Replacing side chains at a nanobody's interface with a FeoA-like domain

The target is the ferrous iron transporter FeoA-like domain-containing protein from Methanocalculus, and the binder is a nanobody, a single antibody domain that reaches its target mostly through three loops, CDR1 to CDR3. The site poses a mixed chemical problem. One part is a proline-rich loop, Pro4 to Pro10, which is oily and offers few side chains for hydrogen bonding. Close by lie Thr13 and Ile15, and around them sit charged residues: Glu18, Glu78, Glu82, Glu84 and Arg26. A binder has to cover the oily part without leaving the charged groups poorly matched. Nothing here is measured in a laboratory: the structures are computed, and each effect is called from a structure prediction model's own score for the interface.

Target sequence: MSPPDPLPIPLDTVITGEKARVVSVRAKGQLRKRLLEMGIIPGAIIESIRVAPLGDPVEFRVKGYNLSIRKGDASCIEVVMEVE

Starting nanobody: QVQLVESGGGSVQAGGSLRLSCAASGNTSSILSMGWFRQAPGKEREGVAALLTGTDWTYYADSVKGRFTVSLDNAKNTVYLQMNSLKPEDTALYYCAALVYRWVGNRLRISTYYYWGQGTQVTVSA

The predicted pose of the binder on its target:
Amino acid sequence: MSPPDPLPIPLDTVITGEKARVVSVRAKGQLRKRLLEMGIIPGAIIESIRVAPLGDPVEFRVKGYNLSIRKGDASCIEVVMEVE
Amino acid sequence: QVQLVESGGGSVQAGGSLRLSCAASGNTSSILSMGWFRQAPGKEREGVAALLTGTDWTYYADSVKGRFTVSLDNAKNTVYLQMNSLKPEDTALYYCAALVYRWVGNRLRISTYYYWGQGTQVTVSA
Repeated sequence: MSPPDPLPIPLDTVITGEKARVVSVRAKGQLRKRLLEMGIIPGAIIESIRVAPLGDPVEFRVKGYNLSIRKGDASCIEVVMEVE
Repeated sequence: QVQLVESGGGSVQAGGSLRLSCAASGNTSSILSMGWFRQAPGKEREGVAALLTGTDWTYYADSVKGRFTVSLDNAKNTVYLQMNSLKPEDTALYYCAALVYRWVGNRLRISTYYYWGQGTQVTVSA
């Protein structure tokens, strides 16, 4: 019995220590280009590492390197939770 | 534990409208996202629409975008699916689903499973 493909949630909802898989990037223009250049593409695995002391930005890990993304930008990245 | 109960299914002609409801009960404060899936005869269950309970973020499958609207009444812990311009291919058993926060030991996690309703049938005739 196969479970259905999950519905997406925005990346900024992913909790510290969890991994998610990118489904799509709903940003346009320069933001979209920047996210894609950072390796945030469909199929990428993103781990939430820590939240800055003021609650924003959030540090993520993609392909073994860390990067900081503001929550407003992260909300443009649709993900599904990664199954362990 | 969360329980979900769908209602509002029925039969309509193509071009018609229906509004589905899903009432959540139990530990509703743990709900991160609520949404709708559907399963047509002989097909796998597929995602239709979703929202976050804490923001105005929504998601729609391409096949229903522009025709279906998902919404939430927080006071009633009830999510709705307004289905307009219905087509015969929308015929399916519609399920409400919830994604929740849960504790695993002393850590808060997002569930990798859904809580499911029992489903409500929607039939769209030509």

Residues are numbered sequentially along each chain, not by an antibody scheme. The starting nanobody is the first reference. Each mutant carries one replacement in the current reference, and becomes the new reference only if it is predicted to bind better.

1. In CDR3 of the binder, Ile110 lies against the target's Ile15, Glu18 and Met81, and its backbone hydrogen-bonds to Glu18. Good or bad for binding: threonine in place of Ile110? Good, by prediction, and this mutant becomes the reference. Thr110 keeps the backbone hydrogen bond and the contact with Met81, gives up Ile15, and adds a side-chain hydrogen bond to Glu18. The likely reason is polarity: a hydroxyl group suits a charged glutamate better than a purely hydrocarbon side chain does.

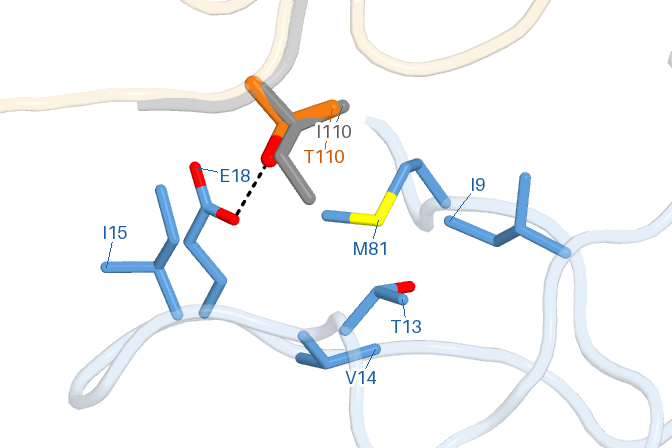
Threonine in place of Ile110, with the old side chain in gray, the new one in orange and target residues including Ile15, Glu18 and Met81 in blue. Dashes in these pictures mark polar contacts in a single prediction; the text goes by what most predictions agree on, which may be fewer bonds.

2. Tyr101, also in CDR3, rests its ring against the target's Ile15. We would like to know whether arginine in place of Tyr101 should be considered a downgrade from the reference. Yes, a downgrade, as modelled, so the reference stays as it was. Arg101 still touches Ile15 and even forms a side-chain hydrogen bond to the backbone of Thr13, so the contacts alone do not explain the loss. One possible reason is that a positive charge is poorly placed beside an oily isoleucine.

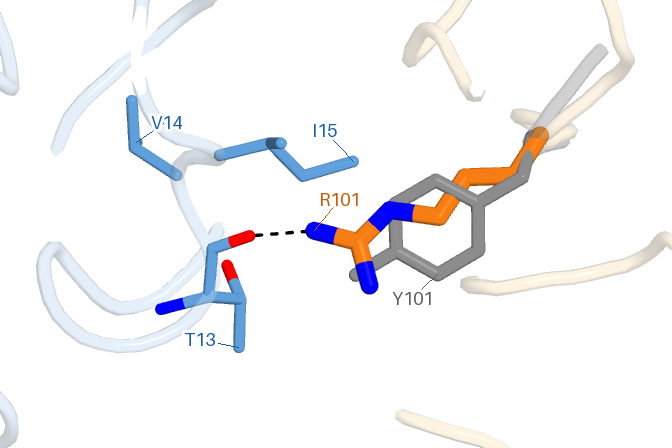
Arginine in place of Tyr101, shown near the target's Thr13, Val14 and Ile15.

3. Gly35 in CDR1 has no side chain and only grazes the target's Leu7. Would the mutant with tyrosine in place of Gly35 bind more weakly than the reference, or more strongly? Much more weakly, according to the prediction, and the reference is kept. The model no longer settles on a reliable placement for the complex, so there are no new contacts to interpret. Size is the probable cause: a large ring now has to fit where there was only a hydrogen atom.

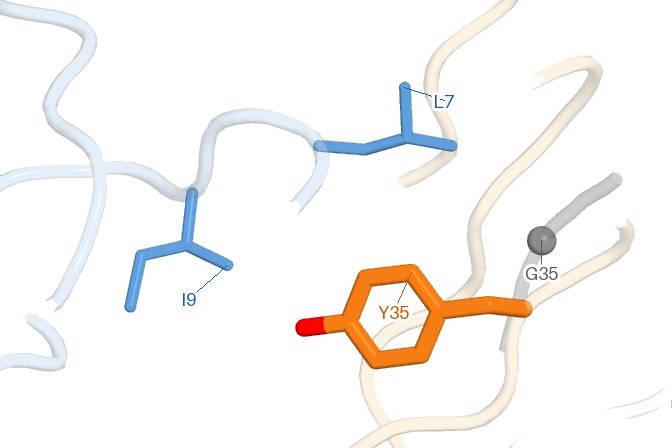
Tyrosine in place of Gly35, shown near the target's Leu7 and Ile9.

4. Leu52 in CDR2 sits against the target's Pro10 and Thr13. Predict the consequence of isoleucine in place of Leu52 for target engagement. Probably stronger engagement, and this mutant becomes the reference, now carrying both Thr110 and Ile52. Ile52 keeps Pro10 and Thr13 and adds Ile9. Elsewhere, the binder's Trp57 gains contact with Arg26 and a side-chain hydrogen bond to the backbone of Ser75. The replacement is equally oily and equal in size, so the benefit probably comes from its different shape fitting this patch better.

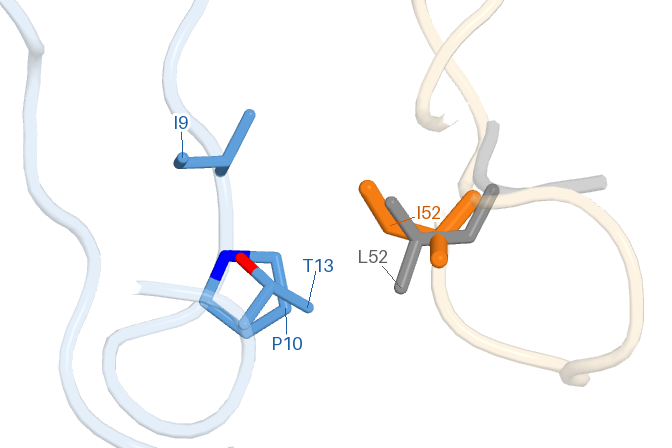
Isoleucine in place of Leu52, shown with the target's Ile9, Pro10 and Thr13.

5. Asp56, in CDR2, has no lasting contact with the target. Good or bad for binding: threonine in place of Asp56? Neither good nor bad, by prediction; the reference is unchanged. Thr56 makes no lasting contact either. Exchanging a charged side chain for a neutral one probably matters little when neither reaches the target.

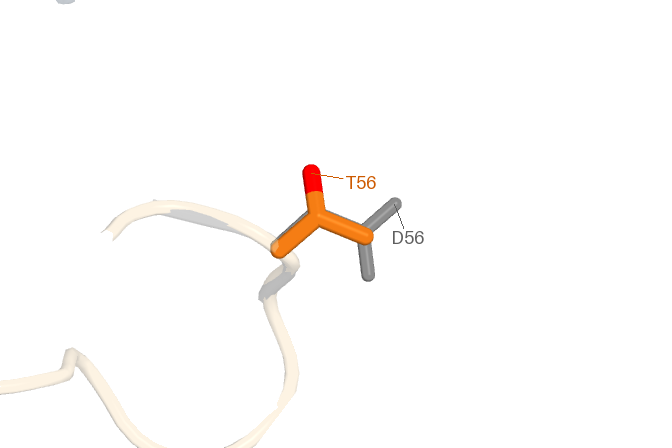
Threonine in place of Asp56, with no target residue close enough to be drawn.

6. Tyr113, near the end of CDR3, makes only a marginal contact with the target's Val83. Should valine in place of Tyr113 be considered a downgrade from the reference? No, essentially a lateral move in the model's estimate, and the reference stays. Val113 has no lasting contact with the target. The tyrosine was contributing so little here that losing its ring probably costs little.

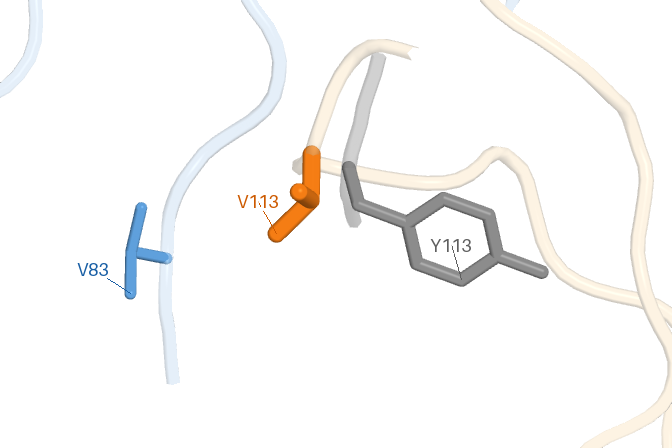
Valine in place of Tyr113, shown near the target's Val83.

7. In the current reference, Tyr101 touches Ile15 and its side chain also hydrogen-bonds to the backbone of Thr13. Would the mutant with leucine in place of Tyr101 bind more weakly than the reference, or more strongly? Probably neither; the two are predicted to be roughly equal, and the reference is kept. Leu101 still covers Ile15 but cannot make the hydrogen bond. Two neighboring contacts also go, Leu32 with Thr13 and Leu108 with Ile15. An oily side chain against an oily isoleucine may be enough to hold the balance.

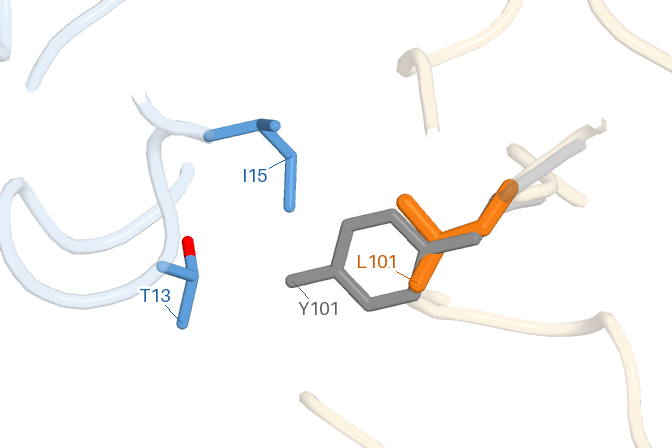
Leucine in place of Tyr101, shown with the target's Thr13 and Ile15.

8. Ser33 in CDR1 is small and polar, and lies at the edge of contact with the target's Ile9. Predict the consequence of proline in place of Ser33 for target engagement. Probably much weaker engagement, so the reference stands. The model finds no dependable arrangement of the two proteins, and no new contacts can be read. The position seems not to accept a bulkier, nonpolar side chain in place of a small hydroxyl-bearing one.

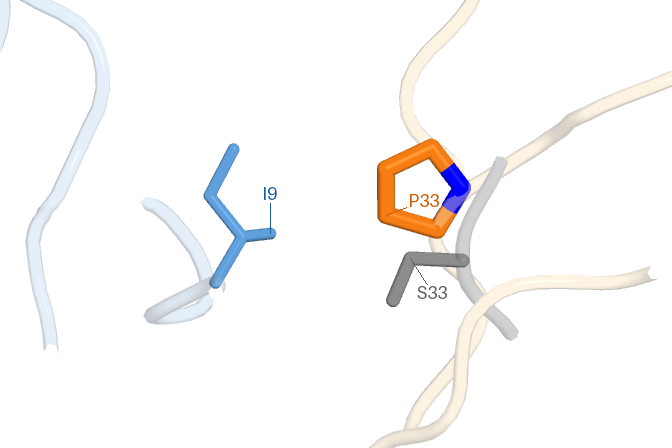
Proline in place of Ser33, shown near the target's Ile9.

9. Tyr114, in CDR3, lies against the target's Pro6 and Val83, and its side chain hydrogen-bonds to the backbone of Leu7. Good or bad for binding: alanine in place of Tyr114? Bad, and by a wide margin in the prediction; the reference is unchanged. Ala114 has no lasting contact with the target, and Ile52 loses its contact with Thr13. Alanine has neither the ring to cover the proline nor the hydroxyl to form the hydrogen bond, which probably accounts for the drop.

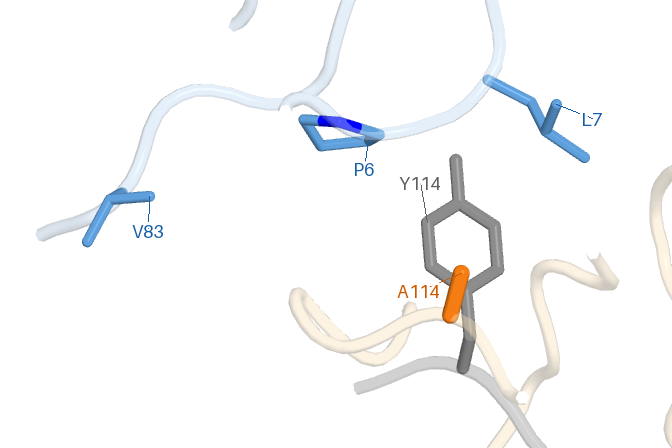
Alanine in place of Tyr114, shown with the target's Pro6, Leu7 and Val83.

10. Perhaps a larger oily side chain can do the work of Tyr114, with its contacts to Pro6 and Val83 and its hydrogen bond to Leu7. Is valine in place of Tyr114 a downgrade from the reference? Yes, a severe one as computed, and the reference stays. Val114 also fails to keep a lasting contact. Ile52 again loses Thr13, and Trp57 loses its hydrogen bond to the backbone of Ser75. Valine is oily, but it is smaller than tyrosine and has no hydroxyl, so it probably falls short on both counts.

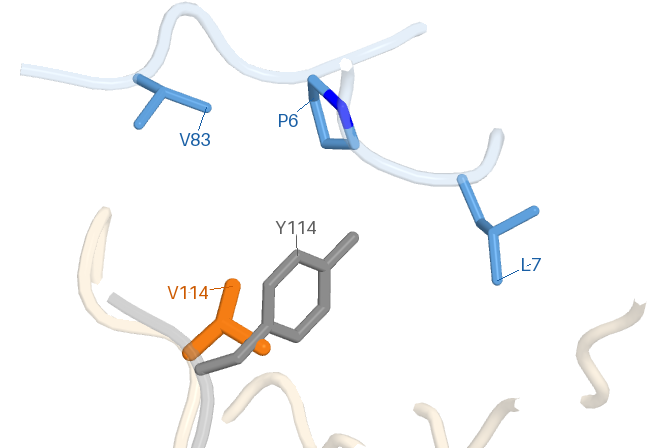
Valine in place of Tyr114, shown with the target's Pro6, Leu7 and Val83.

11. Back at Ser33, with its slight contact to Ile9, an oily side chain might look like a natural partner for an oily target residue. Would the mutant with isoleucine in place of Ser33 bind more weakly than the reference, or more strongly? Much more weakly, most likely, so the reference is kept. Once more the model gives no trustworthy placement. As with proline, the added nonpolar bulk is the probable problem.

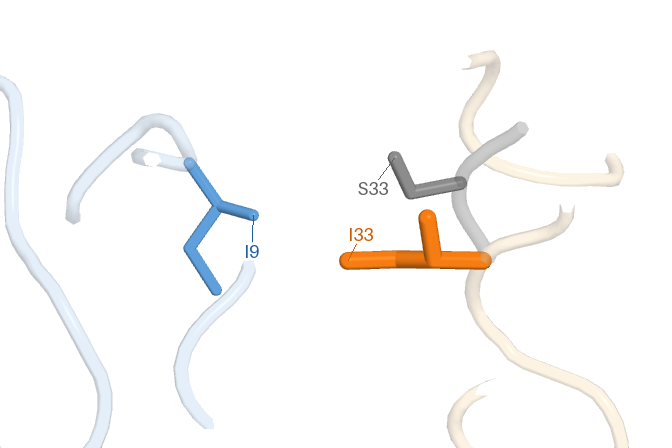
Isoleucine in place of Ser33, shown near the target's Ile9.

12. Tyr113 still makes its marginal contact with Val83, and the target's Glu82 and Glu84 flank that residue. Predict the consequence of glutamate in place of Tyr113 for target engagement. Probably no change in engagement, and the reference stays. Glu113 has no lasting contact with the target. A negative charge near other negative charges might be expected to hurt, but this one probably stays clear enough of them to matter little.

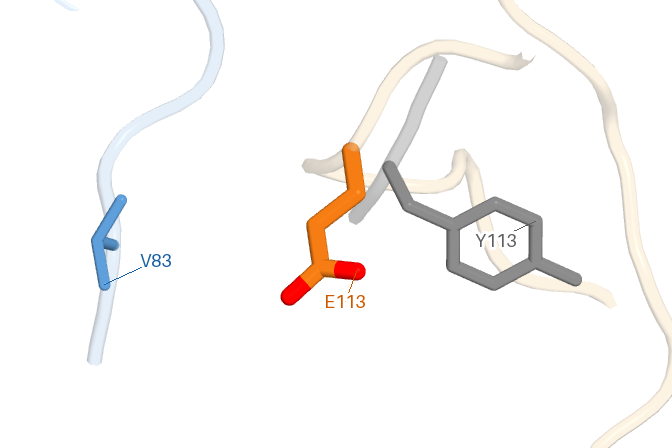
Glutamate in place of Tyr113, shown near the target's Val83.

13. The same tyrosine can also give way to a long, flexible, oily side chain. Good or bad for binding: methionine in place of Tyr113? Bad, by prediction, and the reference is unchanged. Met113 makes slight contact with both Val83 and Glu84, which is no less than the tyrosine had. The contacts do not explain why this mutant falls behind when the valine and glutamate mutants do not.

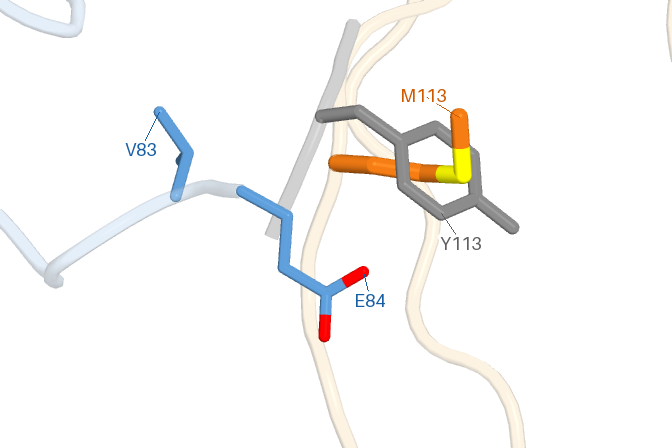
Methionine in place of Tyr113, shown near the target's Val83 and Glu84.

14. Arg109, in CDR3, comes only marginally close to the target's Glu18 in the current reference. Should glycine in place of Arg109 be considered a downgrade? Yes, a large one in the model's judgment, and the reference stands. Gly109 remains just as marginal to Glu18. Around it, Tyr101 gains a side-chain hydrogen bond to the backbone of Ile15 and a contact with Met81, Ser111 gains Glu84, and Thr110 loses Met81. This tally does not account for so large a drop; losing a positive charge near a negative glutamate may be part of it.

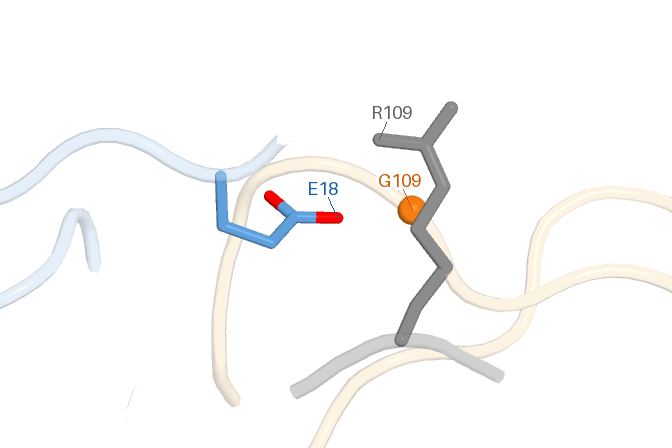
Glycine in place of Arg109, with the old binder laid onto the new pose, near the target's Glu18.

15. Tyr101, with its contact to Ile15 and its hydrogen bond to the backbone of Thr13, is replaced once more. Would the mutant with valine in place of Tyr101 bind more weakly than the reference, or more strongly? Probably neither; the prediction puts them about level, and the reference is kept. Val101 holds on to Ile15 and loses the hydrogen bond. As with leucine, an oily contact with Ile15 seems sufficient.

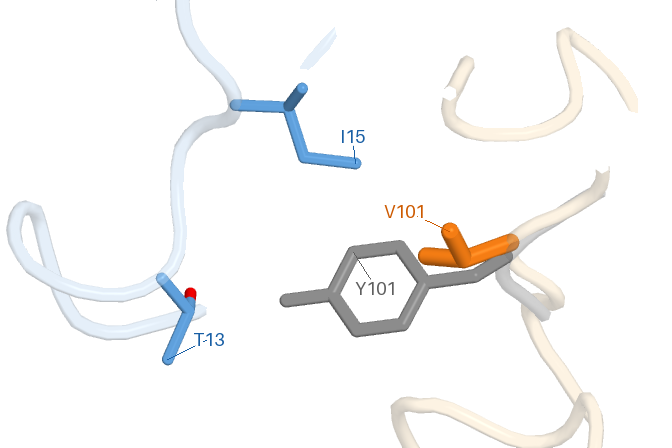
Valine in place of Tyr101, shown with the target's Thr13 and Ile15.

16. Tyr114 touches Pro6 and Val83 and hydrogen-bonds to the backbone of Leu7; a long side chain with a polar end might reach as far. Predict the consequence of lysine in place of Tyr114 for target engagement. Probably much weaker engagement, so the reference does not change. The model offers no reliable pose to examine. Lysine can form hydrogen bonds, but it brings a charge and no aromatic ring to an oily surface, a likely mismatch.

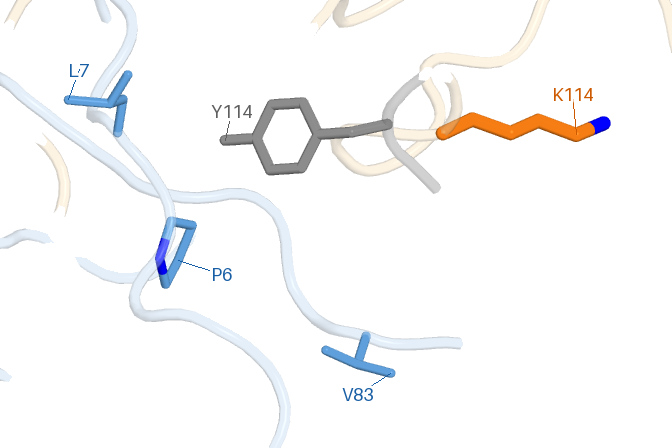
Lysine in place of Tyr114, shown with the target's Pro6, Leu7 and Val83.

The best design overall is therefore the starting nanobody with two replacements, threonine in place of Ile110 and isoleucine in place of Leu52. It is predicted to bind better than the start, with a confidently modelled interface.

Final nanobody: QVQLVESGGGSVQAGGSLRLSCAASGNTSSILSMGWFRQAPGKEREGVAALITGTDWTYYADSVKGRFTVSLDNAKNTVYLQMNSLKPEDTALYYCAALVYRWVGNRLRTSTYYYWGQGTQVTVSA

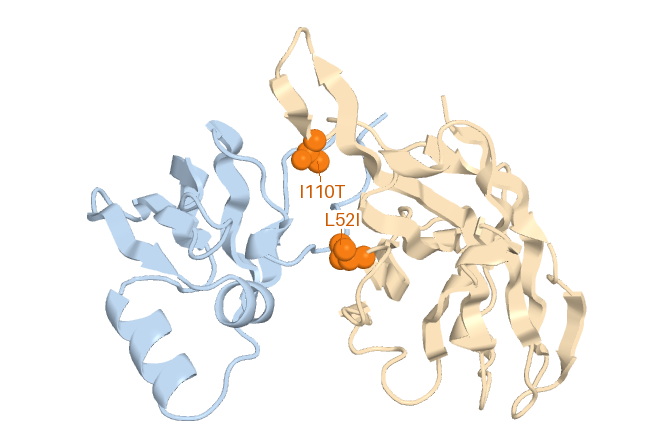
The whole final complex, with the target in pale blue, the binder in pale orange and the side chains that differ from the start as orange spheres.

What does this target want from a binder? The predictions favor an aromatic, hydroxyl-bearing tyrosine at position 114, set against Pro6 and Val83 and hydrogen-bonded to the backbone of Leu7; alanine, valine and lysine all fail there. At 52 they favor a branched, oily isoleucine against Ile9, Pro10 and Thr13, and at 110 a small polar threonine that can hydrogen-bond to Glu18. Position 101 needs something uncharged against Ile15: tyrosine, leucine and valine come out alike, while arginine does worse. Arg109 is worth keeping, although only glycine has been tried and the reason is uncertain.

Other residues appear to carry much of the oily contact without having been tested: Trp57 and Tyr59 on the proline-rich loop, and Phe37, Arg45 and Trp116 around Pro4. Leaving them alone is the cautious choice. What to avoid is clearest in CDR1, where bulk at Gly35 and nonpolar bulk at Ser33 are predicted to be very costly, even with oily target residues nearby. Positions 56 and 113 offer little to gain from the replacements tried, and methionine at 113 is predicted to do harm for no visible reason.